The target is the UPF0122 protein GX082_06655 from Eubacteriales, and the sequence used here may be a single domain of it. The site is largely helical, bringing residues from the first part of the chain together with others near its C-terminal end.

Target sequence: MDMKEVVRIGLLMDLYENLLTERQRDIMHQYINEDFSLNEISELTGVTRQAAHDTVKKSIHRLERFEKALGLIKHNDELRQKLKNIKEKLNDAGVRIADKELDELISEI

The binder is a 114-residue nanobody that starts as: QVQLVESGGGLVQAEGSLRLSCLVSGDTFSTALLGWYRQAPGKQREFVARIGFYGSTYYADSVRGRFTISKDNSKKTLYLQMGSLQPEDTAVYYCRLIGYSSYWGQGTQVTVSS

This is the structural model for those sequences.
């Protein structure tokens, strides 16, 4: 699996995993965190390889639909950019008193 | 460019506790998936725990309820608090950072005596 895809699925799981079924969540964690192949997931869970593949695919699709509807990744990206812009404007005015607090907030979003 | 340095391993009696730390150099700490893995002698490396960018956590069944993963973004440090340790927890523990590349630490030995 591509590392960019792993990071995005990880962000989606971080935000939305509790909206998946328990089975979808478990299979997705096996797929992402434990580096299990679809064959290994099939053996561990007792479903066919195709069923494991379908579950991973449906779960990713469902996570992306949640992001399309709720937009939390998009919102956090926009908020981070706004905070960076505020910091830049303050620095341009010679004001550095809030730099530590802004940096801490930006690192958390 | 990214370096991960584990510490906190050692010898501990069964039912004891240890806290592992992983110091991450570089700028990718706060935007990456972070986790702990372990490898016992003669076995394949296995997943232990993961913490997400927004703080969600996930644990392997074998450690759930006994281990706690956490991080401190300001110190760029990942932690694993291990409690109720058993001899089967004996392994080399590795931290892992997954960003646009995957990075591993050198590992720290944890030995649990019966």
């Amino acid at each position: 699996m591509d590392m960019k895809e792993v990071v995005r699925i990880g962000l989606l799981m971080d935000l939305y995993e509790n909206l998946l079924t328990e089975r979808q969540r478990d299979i997705m964690h096996q797929y992402i965190n434990e580096d299990f192949s679809l064959n290994e997931i099939s053996e561990l869970t007792g479903v066919t390889r195709q069923a494991a593949h379908d579950t991973v695919k449906k779960s990713i699709h469902r996570l992306e639909r949640f992001e399309k509807a709720l937009g939390l990744i998009k919102h956090n990206d926009e908020l981070r950019q706004k905070l960076k812009n505020i910091k830049e404007k303050l620095n341009d005015a010679g004001v550095r008193i809030a730099d530590k607090e802004l940096d801490e907030l930006i690192s958390e979003i | 460019q990214v370096q991960l340095v584990e510490s906190g391993g050692g010898l501990v009696q069964a039912e004891g506790s240890l806290r592992l730390s992983c110091l991450v150099s570089g700028d990718t700490f706060s935007t990456a998936l972070l986790g702990w893995y372990r490898q016992a002698p003669g076995k394949q490396r296995e997943f232990v725990a993961r913490i997400g960018f927004y703080g969600s956590t996930y644990y392997a069944d074998s450690v759930r309820g006994r281990f706690t993963i956490s991080k401190d973004n300001s110190k760029k440090t990942l932690y694993l608090q291990m409690g109720s340790l058993q001899p089967e927890d004996t392994a080399v523990y590795y931290c892992r950072l997954i960003g646009y590349s995957s990075y591993w630490g050198q590992g720290t030995q944890v030995t649990v005596s019966s």

Numbering runs sequentially along each chain, without an antibody scheme. All structures here are computed, and every change in binding is a prediction rather than a measurement. Each step edits the running best, which at first is the starting design.

## Step 1: Positions 52 and 53

In the binder's CDR2 loop, Gly52 grazes target Asp14, while Phe53 rests on target Leu11 and Ile109 and hydrogen-bonds to Asp14 through its backbone. Do glycine 52 to proline and phenylalanine 53 to arginine enhance predicted affinity?

No, it is greatly diminished, and the variant cannot be placed reliably. Proline may distort the loop, and arginine brings charge to a greasy patch.

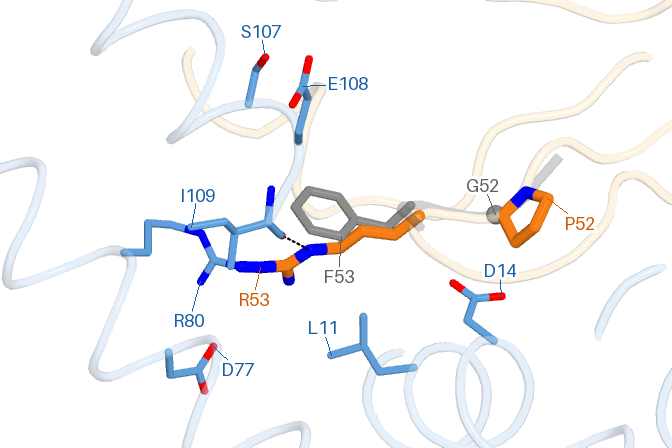
Glycine 52 to proline and phenylalanine 53 to arginine, with old side chains gray, new ones orange and target residues, including Leu11, Asp14 and Ile109, blue. In every panel, a dashed line is a polar contact in that particular model; some don't hold up in repeat predictions, and the text doesn't count them.

## Step 2: Positions 53 and 58

Binder Phe53 covers target Leu11 and Ile109, and Tyr58, also in CDR2, lies against target His29. Is phenylalanine 53 to leucine with tyrosine 58 to threonine favourable or unfavourable for binding?

Strongly unfavourable, in the prediction. No trustworthy pose emerges, so the loss of aromatic packing is only a possible cause.

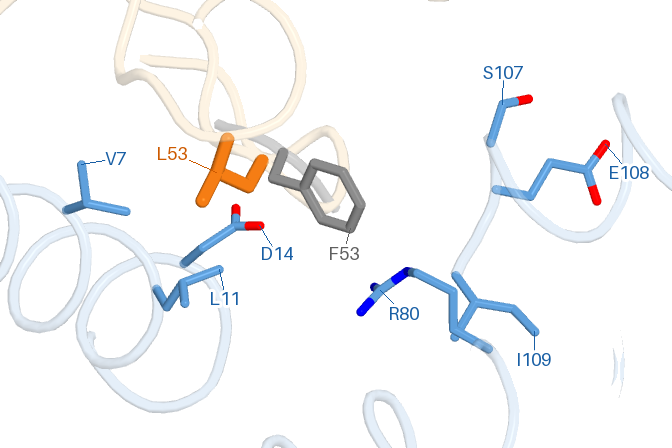
Phenylalanine 53 to leucine, with target Val7, Leu11, Asp14 and Ile109.

## Step 3: Positions 99 and 100

In CDR3, Gly99 brushes target Met3 and Val7, and Tyr100 leans on target Lys4. What happens to affinity with glycine 99 to tyrosine and tyrosine 100 to glutamate?

Predicted affinity rises, and this becomes the running best. Both new residues touch the target only lightly, while binder Leu33 gains packing with target Val7, and binder Ile98 with target Met3. Some CDR2 contacts are lost. Glutamate may suit the positive Lys4, but the contacts offer no clear explanation.

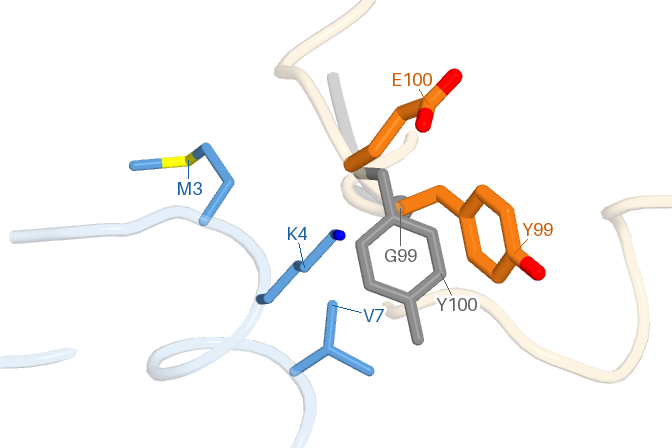
Glycine 99 to tyrosine and tyrosine 100 to glutamate, with target Met3, Lys4 and Val7.

## Step 4: Positions 33, 53 and 54

Leu33 in CDR1 meets target Val6, Val7 and Gly10, and binder Phe53 meets target Val7 and Leu11. Binder Tyr54 spans target Leu11, Asp14, Leu15 and Ile109. Do leucine 33 to arginine, phenylalanine 53 to leucine and tyrosine 54 to asparagine enhance affinity?

No, computed affinity is diminished. Arg33 adds a hydrogen bond to target Asn33 and Leu53 keeps target Leu11, but Asn54 retains only target Asp14. Uncovering the hydrophobic surface there is a likely cost.

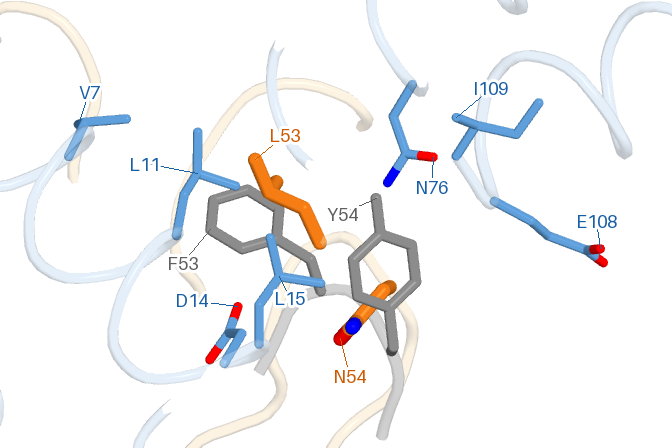
Tyrosine 54 to asparagine and phenylalanine 53 to leucine, with target Leu11, Asp14, Leu15 and Ile109.

## Step 5: Positions 53 and 58

Binder Phe53 sits on target Val7 and Leu11. Binder Tyr58 now lies along target His29 and Asn33 and hydrogen-bonds to Glu34. Is phenylalanine 53 to tyrosine with tyrosine 58 to glutamine favourable or unfavourable?

Unfavourable for modelled binding. Tyr53 gains hydrogen bonds to target Arg80 and the Ile109 backbone, and Gln58 to target Glu17 and His29, but binder Tyr54 stops packing against target Ile109. Polar groups must shed water to pair up, so the new bonds may not repay the lost packing.

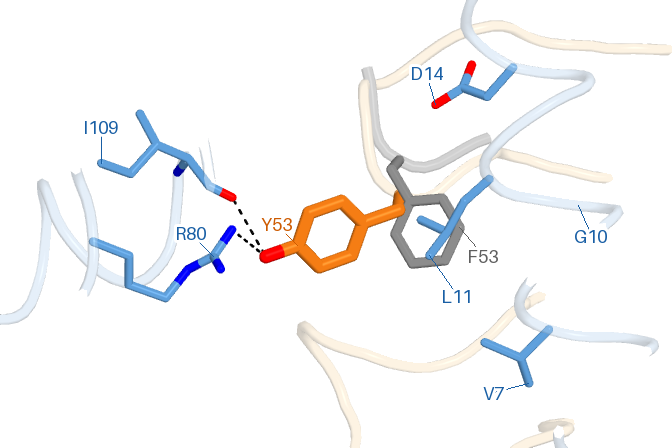
Phenylalanine 53 to tyrosine, with target Leu11, Arg80 and Ile109.

## Step 6: Positions 58 and 98

Binder Tyr58 hydrogen-bonds to target Glu34, and Ile98 in CDR3 nestles against target Met3 and Val6. How does affinity respond to tyrosine 58 to phenylalanine and isoleucine 98 to glycine?

It is predicted to fall steeply. Phe58 keeps the ring's packing without the hydrogen bond, and Gly98 only skims target Val6. Either the missing hydroxyl or the missing bulk could be responsible.

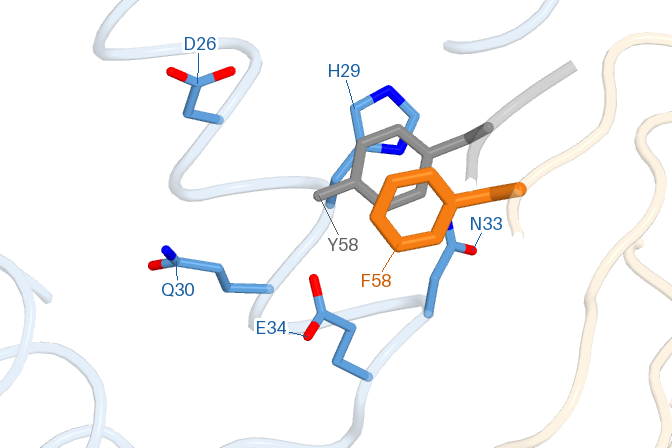
Tyrosine 58 to phenylalanine, with target His29, Asn33 and Glu34.

## Step 7: Positions 52, 98 and 100

Binder Gly52 grazes target Asp14, Ile98 covers target Met3 and Val6, and Glu100 brushes target Met3 and Lys4. Is affinity enhanced by glycine 52 to alanine, isoleucine 98 to asparagine and glutamate 100 to methionine?

No, the prediction is much weaker binding. Ala52 presses on target Asp14 and Met100 on target Lys4, but Asn98 hardly reaches the surface. As in step 6, position 98 may need a substantial hydrophobic side chain.

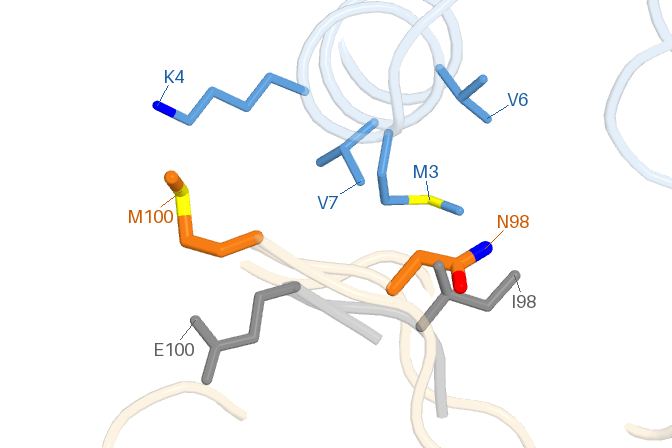
Isoleucine 98 to asparagine and glutamate 100 to methionine, with target Met3, Lys4, Val6 and Val7.

## Step 8: Positions 31, 53 and 98

Thr31 in CDR1 just reaches target Val7. Binder Phe53 covers target Val7 and Leu11, and Ile98 covers target Met3 and Val6. Are threonine 31 to arginine, phenylalanine 53 to isoleucine and isoleucine 98 to tryptophan favourable or unfavourable together?

Favourable for predicted binding, so all three carry forward. Ile53 keeps target Leu11 and the backbone bond to Asp14, and Trp98 rests on target Val6. Binder Arg50 gains a hydrogen bond to target His29 and packing with Ile32. These gains may outweigh placing Arg31 near the target's similarly charged Arg80 and Lys84.

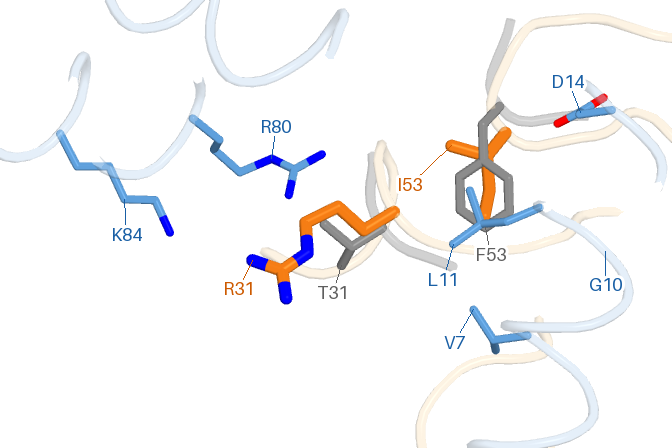
Phenylalanine 53 to isoleucine and threonine 31 to arginine, with target Leu11, Asp14, Arg80 and Lys84.

## Step 9: Positions 96 and 99

In CDR3, Arg96 forms a salt bridge with target Asp35, and Tyr99 skims target Met3, Lys4 and Val7. What happens to affinity with arginine 96 to lysine and tyrosine 99 to glycine?

Computed affinity rises, giving a new running best. Lys96 preserves the salt bridge, and binder Trp98 leaves target Val6 to lie against target Ile32 and hydrogen-bond to its backbone. Restoring glycine may give the loop freedom for that move.

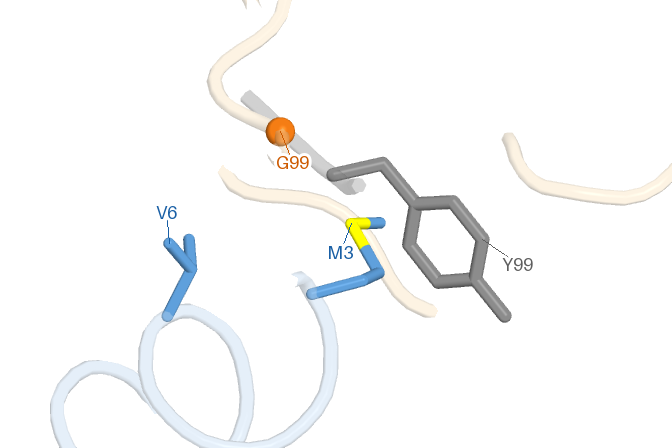
Tyrosine 99 to glycine near target Met3 and Val6, with the old binder laid onto the new pose.

## Step 10: Positions 50 and 53

Arg50 in CDR2 hydrogen-bonds to target His29 and Asn33 and leans on Ile32, while binder Ile53 covers target Val7 and Leu11. Do arginine 50 to tyrosine and isoleucine 53 to glycine enhance affinity over the running best?

No, modelled affinity is sharply diminished. Tyr50 touches target His29 and Asn33 without hydrogen bonds, Gly53 keeps only its backbone bond, and binder Trp98 loses target Ile32. Both the polar and the hydrophobic parts of the interface probably suffer.

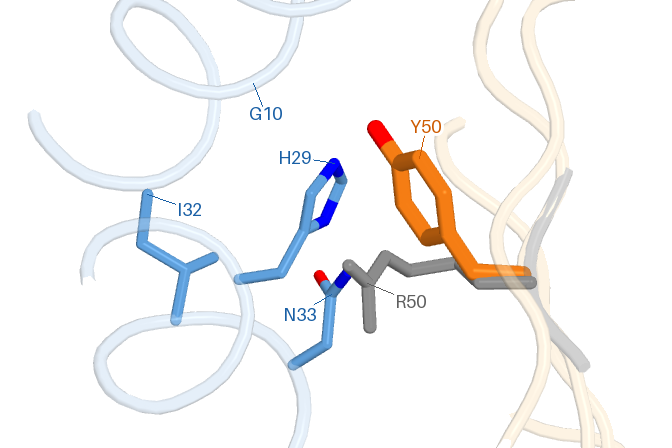
Arginine 50 to tyrosine, with target His29, Ile32 and Asn33.

## Step 11: Positions 53 and 56

Binder Ile53 lies on target Val7 and Leu11, and Ser56 in the same loop hydrogen-bonds to target Asp14. Is isoleucine 53 to asparagine with serine 56 to phenylalanine favourable or unfavourable?

Very unfavourable for expected binding. Asn53 still meets target Leu11 but loses Val7, and Phe56 lies against target Asp14 and Glu17. An amide on a greasy patch and a large ring among acids both look poorly matched.

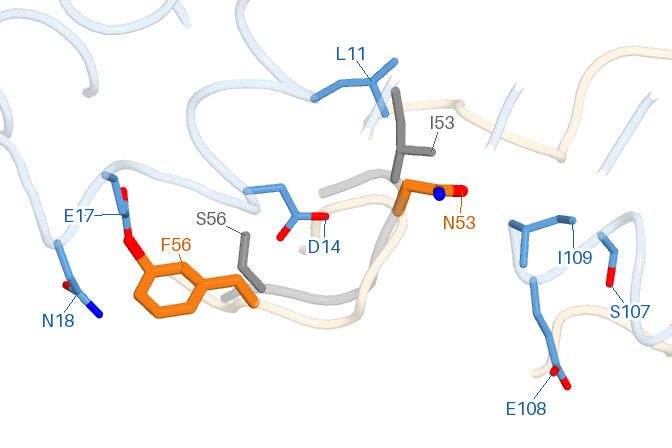
Isoleucine 53 to asparagine and serine 56 to phenylalanine, with target Leu11, Asp14 and Glu17.

## Step 12: Positions 50 and 55

Binder Arg50 bonds to target His29 and Asn33, and Gly55 in CDR2 grazes target Asp14. What becomes of affinity with arginine 50 to isoleucine and glycine 55 to methionine?

Predicted affinity falls a long way, with no dependable pose to inspect. Isoleucine cannot make arginine's side-chain hydrogen bonds, and the loop may need glycine's flexibility.

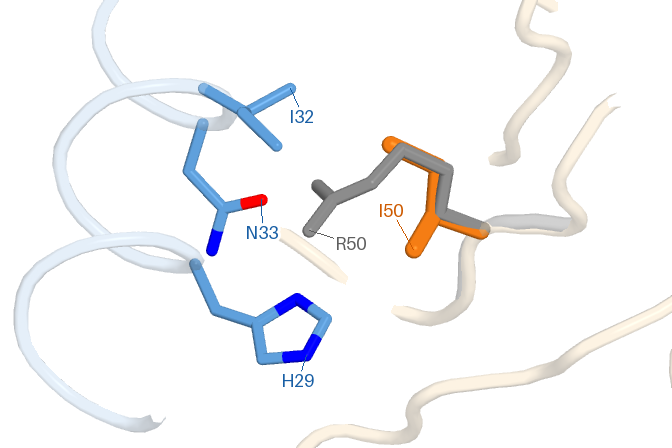
Arginine 50 to isoleucine near target His29, Ile32 and Asn33, with the variant laid onto the earlier design's pose.

## Step 13: Positions 30 and 33

In CDR1, Ser30 rests on target Ser107 and Leu33 on target Gly10. Do serine 30 to tryptophan and leucine 33 to isoleucine enhance affinity?

No, it is diminished in the prediction. Trp30 finds no new partner, and Ile33 scarcely reaches target Gly10. Leucine, which branches farther from the backbone, may better fill the space over that glycine.

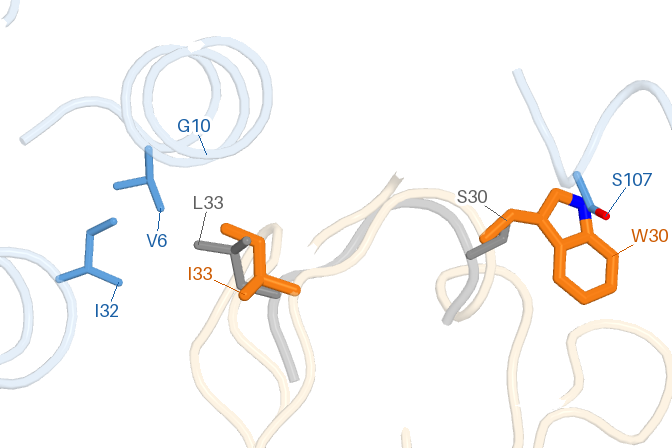
Leucine 33 to isoleucine and serine 30 to tryptophan, with target Gly10 and Ser107.

## Step 14: Positions 31, 50 and 53

Binder Arg31 now bonds to the backbone of target Ile109, close to target Arg80. Binder Arg50 holds target His29 and Asn33, and Ile53 covers target Val7 and Leu11. Are arginine 31 to alanine, arginine 50 to lysine and isoleucine 53 to leucine favourable or unfavourable?

Strongly unfavourable for computed binding. The pose shifts, Ala31 has no lasting contact, Lys50 touches target Asn33 without hydrogen bonding, and Leu53 loses target Val7. The salt bridge to target Asp35 also breaks. Charge alone may be insufficient at position 50, where arginine's forked tip can reach several partners.

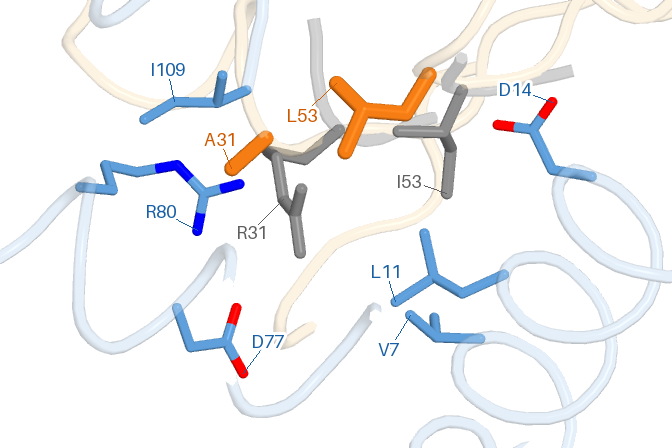
Isoleucine 53 to leucine and arginine 31 to alanine, with target Val7, Leu11, Arg80 and Ile109.

## Step 15: Positions 54 and 56

Binder Tyr54 spans target Leu11, Asp14, Leu15 and Ile109, hydrogen-bonding to target Asn76 and the Ile109 backbone. Binder Ser56 bonds to target Asp14. What happens to affinity with tyrosine 54 to leucine and serine 56 to valine?

Modelled affinity rises, and both edits join the running best. Those side-chain hydrogen bonds disappear, but Leu54 keeps the same packing partners and the backbone bond to target Asp14. Val56 stays against that aspartate, and binder framework residue Asn73 gains a hydrogen bond to target Ser107. Hydrophobic coverage seems to matter more at position 54 than the hydroxyl does.

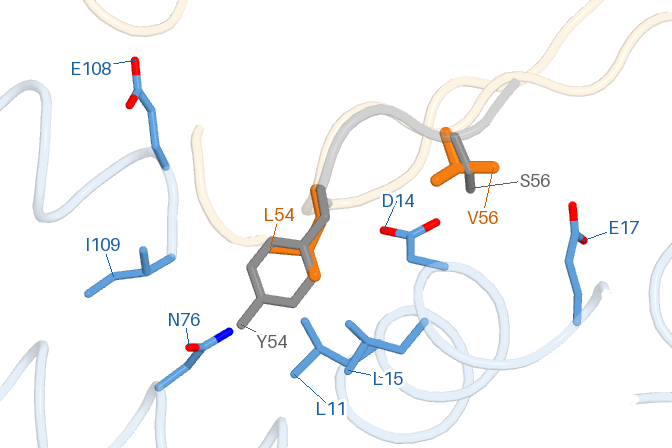
Tyrosine 54 to leucine and serine 56 to valine, with target Leu11, Asp14, Leu15, Asn76 and Ile109.

## Step 16: Positions 31 and 96

Binder Arg31 bonds to the target's Ile109 backbone near Arg80, and binder Lys96 pairs with target Asp35. Do arginine 31 to tyrosine and lysine 96 to histidine enhance affinity?

No, predicted affinity is greatly diminished. Tyr31 settles on target Val7 and Leu11, but His96 makes no steady contact, and binder Arg50 loses target His29 and Ile32. Histidine, shorter and mostly uncharged, is probably a poor partner for the aspartate.

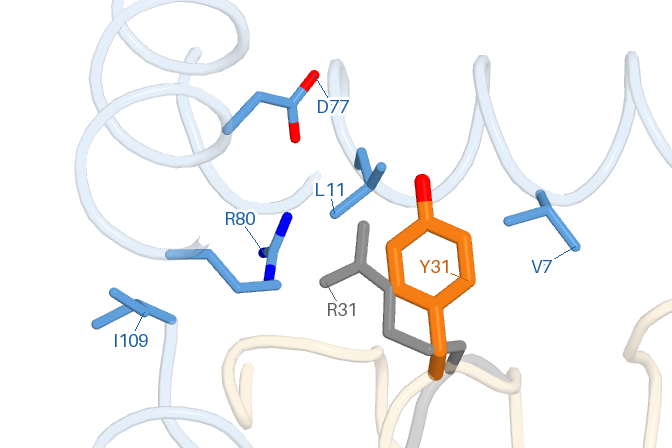
Arginine 31 to tyrosine, with target Val7, Leu11, Arg80 and Ile109.

## Step 17: Positions 33, 58 and 96

Binder Leu33 sits on target Gly10, Tyr58 lies against target His29, and Lys96 pairs with target Asp35. Are leucine 33 to serine, tyrosine 58 to histidine and lysine 96 to glutamine favourable or unfavourable?

Highly unfavourable, as modelled. The binder shifts, Ser33 loses contact, His58 turns to target Glu17, and Gln96 bonds to the backbone of target Asn33. Losing the packing and the salt bridge together plausibly unseats it.

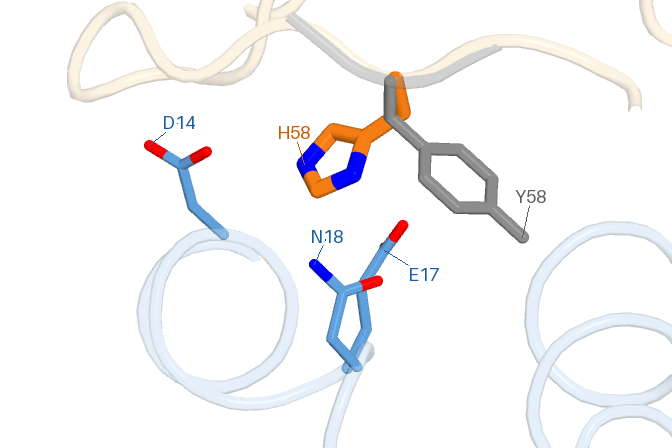
Tyrosine 58 to histidine near target Asp14, Glu17 and Asn18, with the old binder laid onto the new pose.

## What this target wants

The overall best is the design from step 15, predicted to bind far better than the start. It carries threonine 31 to arginine, phenylalanine 53 to isoleucine, tyrosine 54 to leucine, serine 56 to valine, arginine 96 to lysine, isoleucine 98 to tryptophan and tyrosine 100 to glutamate.

Its sequence is: QVQLVESGGGLVQAEGSLRLSCLVSGDTFSRALLGWYRQAPGKQREFVARIGILGVTYYADSVRGRFTISKDNSKKTLYLQMGSLQPEDTAVYYCKLWGESSYWGQGTQVTVSS

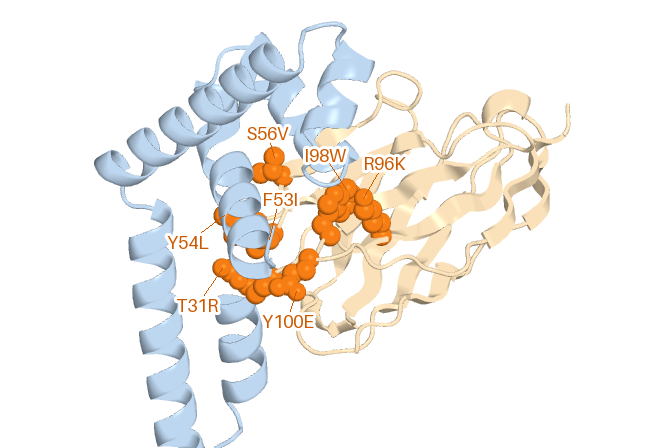
The whole final complex, with the target pale blue, the binder pale orange and side chains that differ from the start as orange spheres.

Every step combines edits, so preferences at single positions are inferences. The predictions favour hydrophobic side chains at binder positions 53 and 54, covering target Val7, Leu11, Leu15 and Ile109 while their backbone bonds to target Asp14. Isoleucine and leucine, respectively, serve in the best design, with a compact residue at 56.

Along the target's His29 to Asp35 stretch, they favour a binder with arginine at 50 for hydrogen bonds, tyrosine at 58, a bulky hydrophobic residue at 98, and lysine or arginine at 96 for the salt bridge. Framework Tyr37 and Phe47 add support at target Asn33, and binder Leu33 fits over target Gly10.

Designs fare worse in the predictions when they put polar residues at 53 or asparagine at 54, shrink 98, remove the charge at 96, or replace the binder's Arg31, Leu33, Arg50, Tyr58 or glycines 52 and 55. New hydrogen bonds bought at the expense of packing tend not to pay on this surface.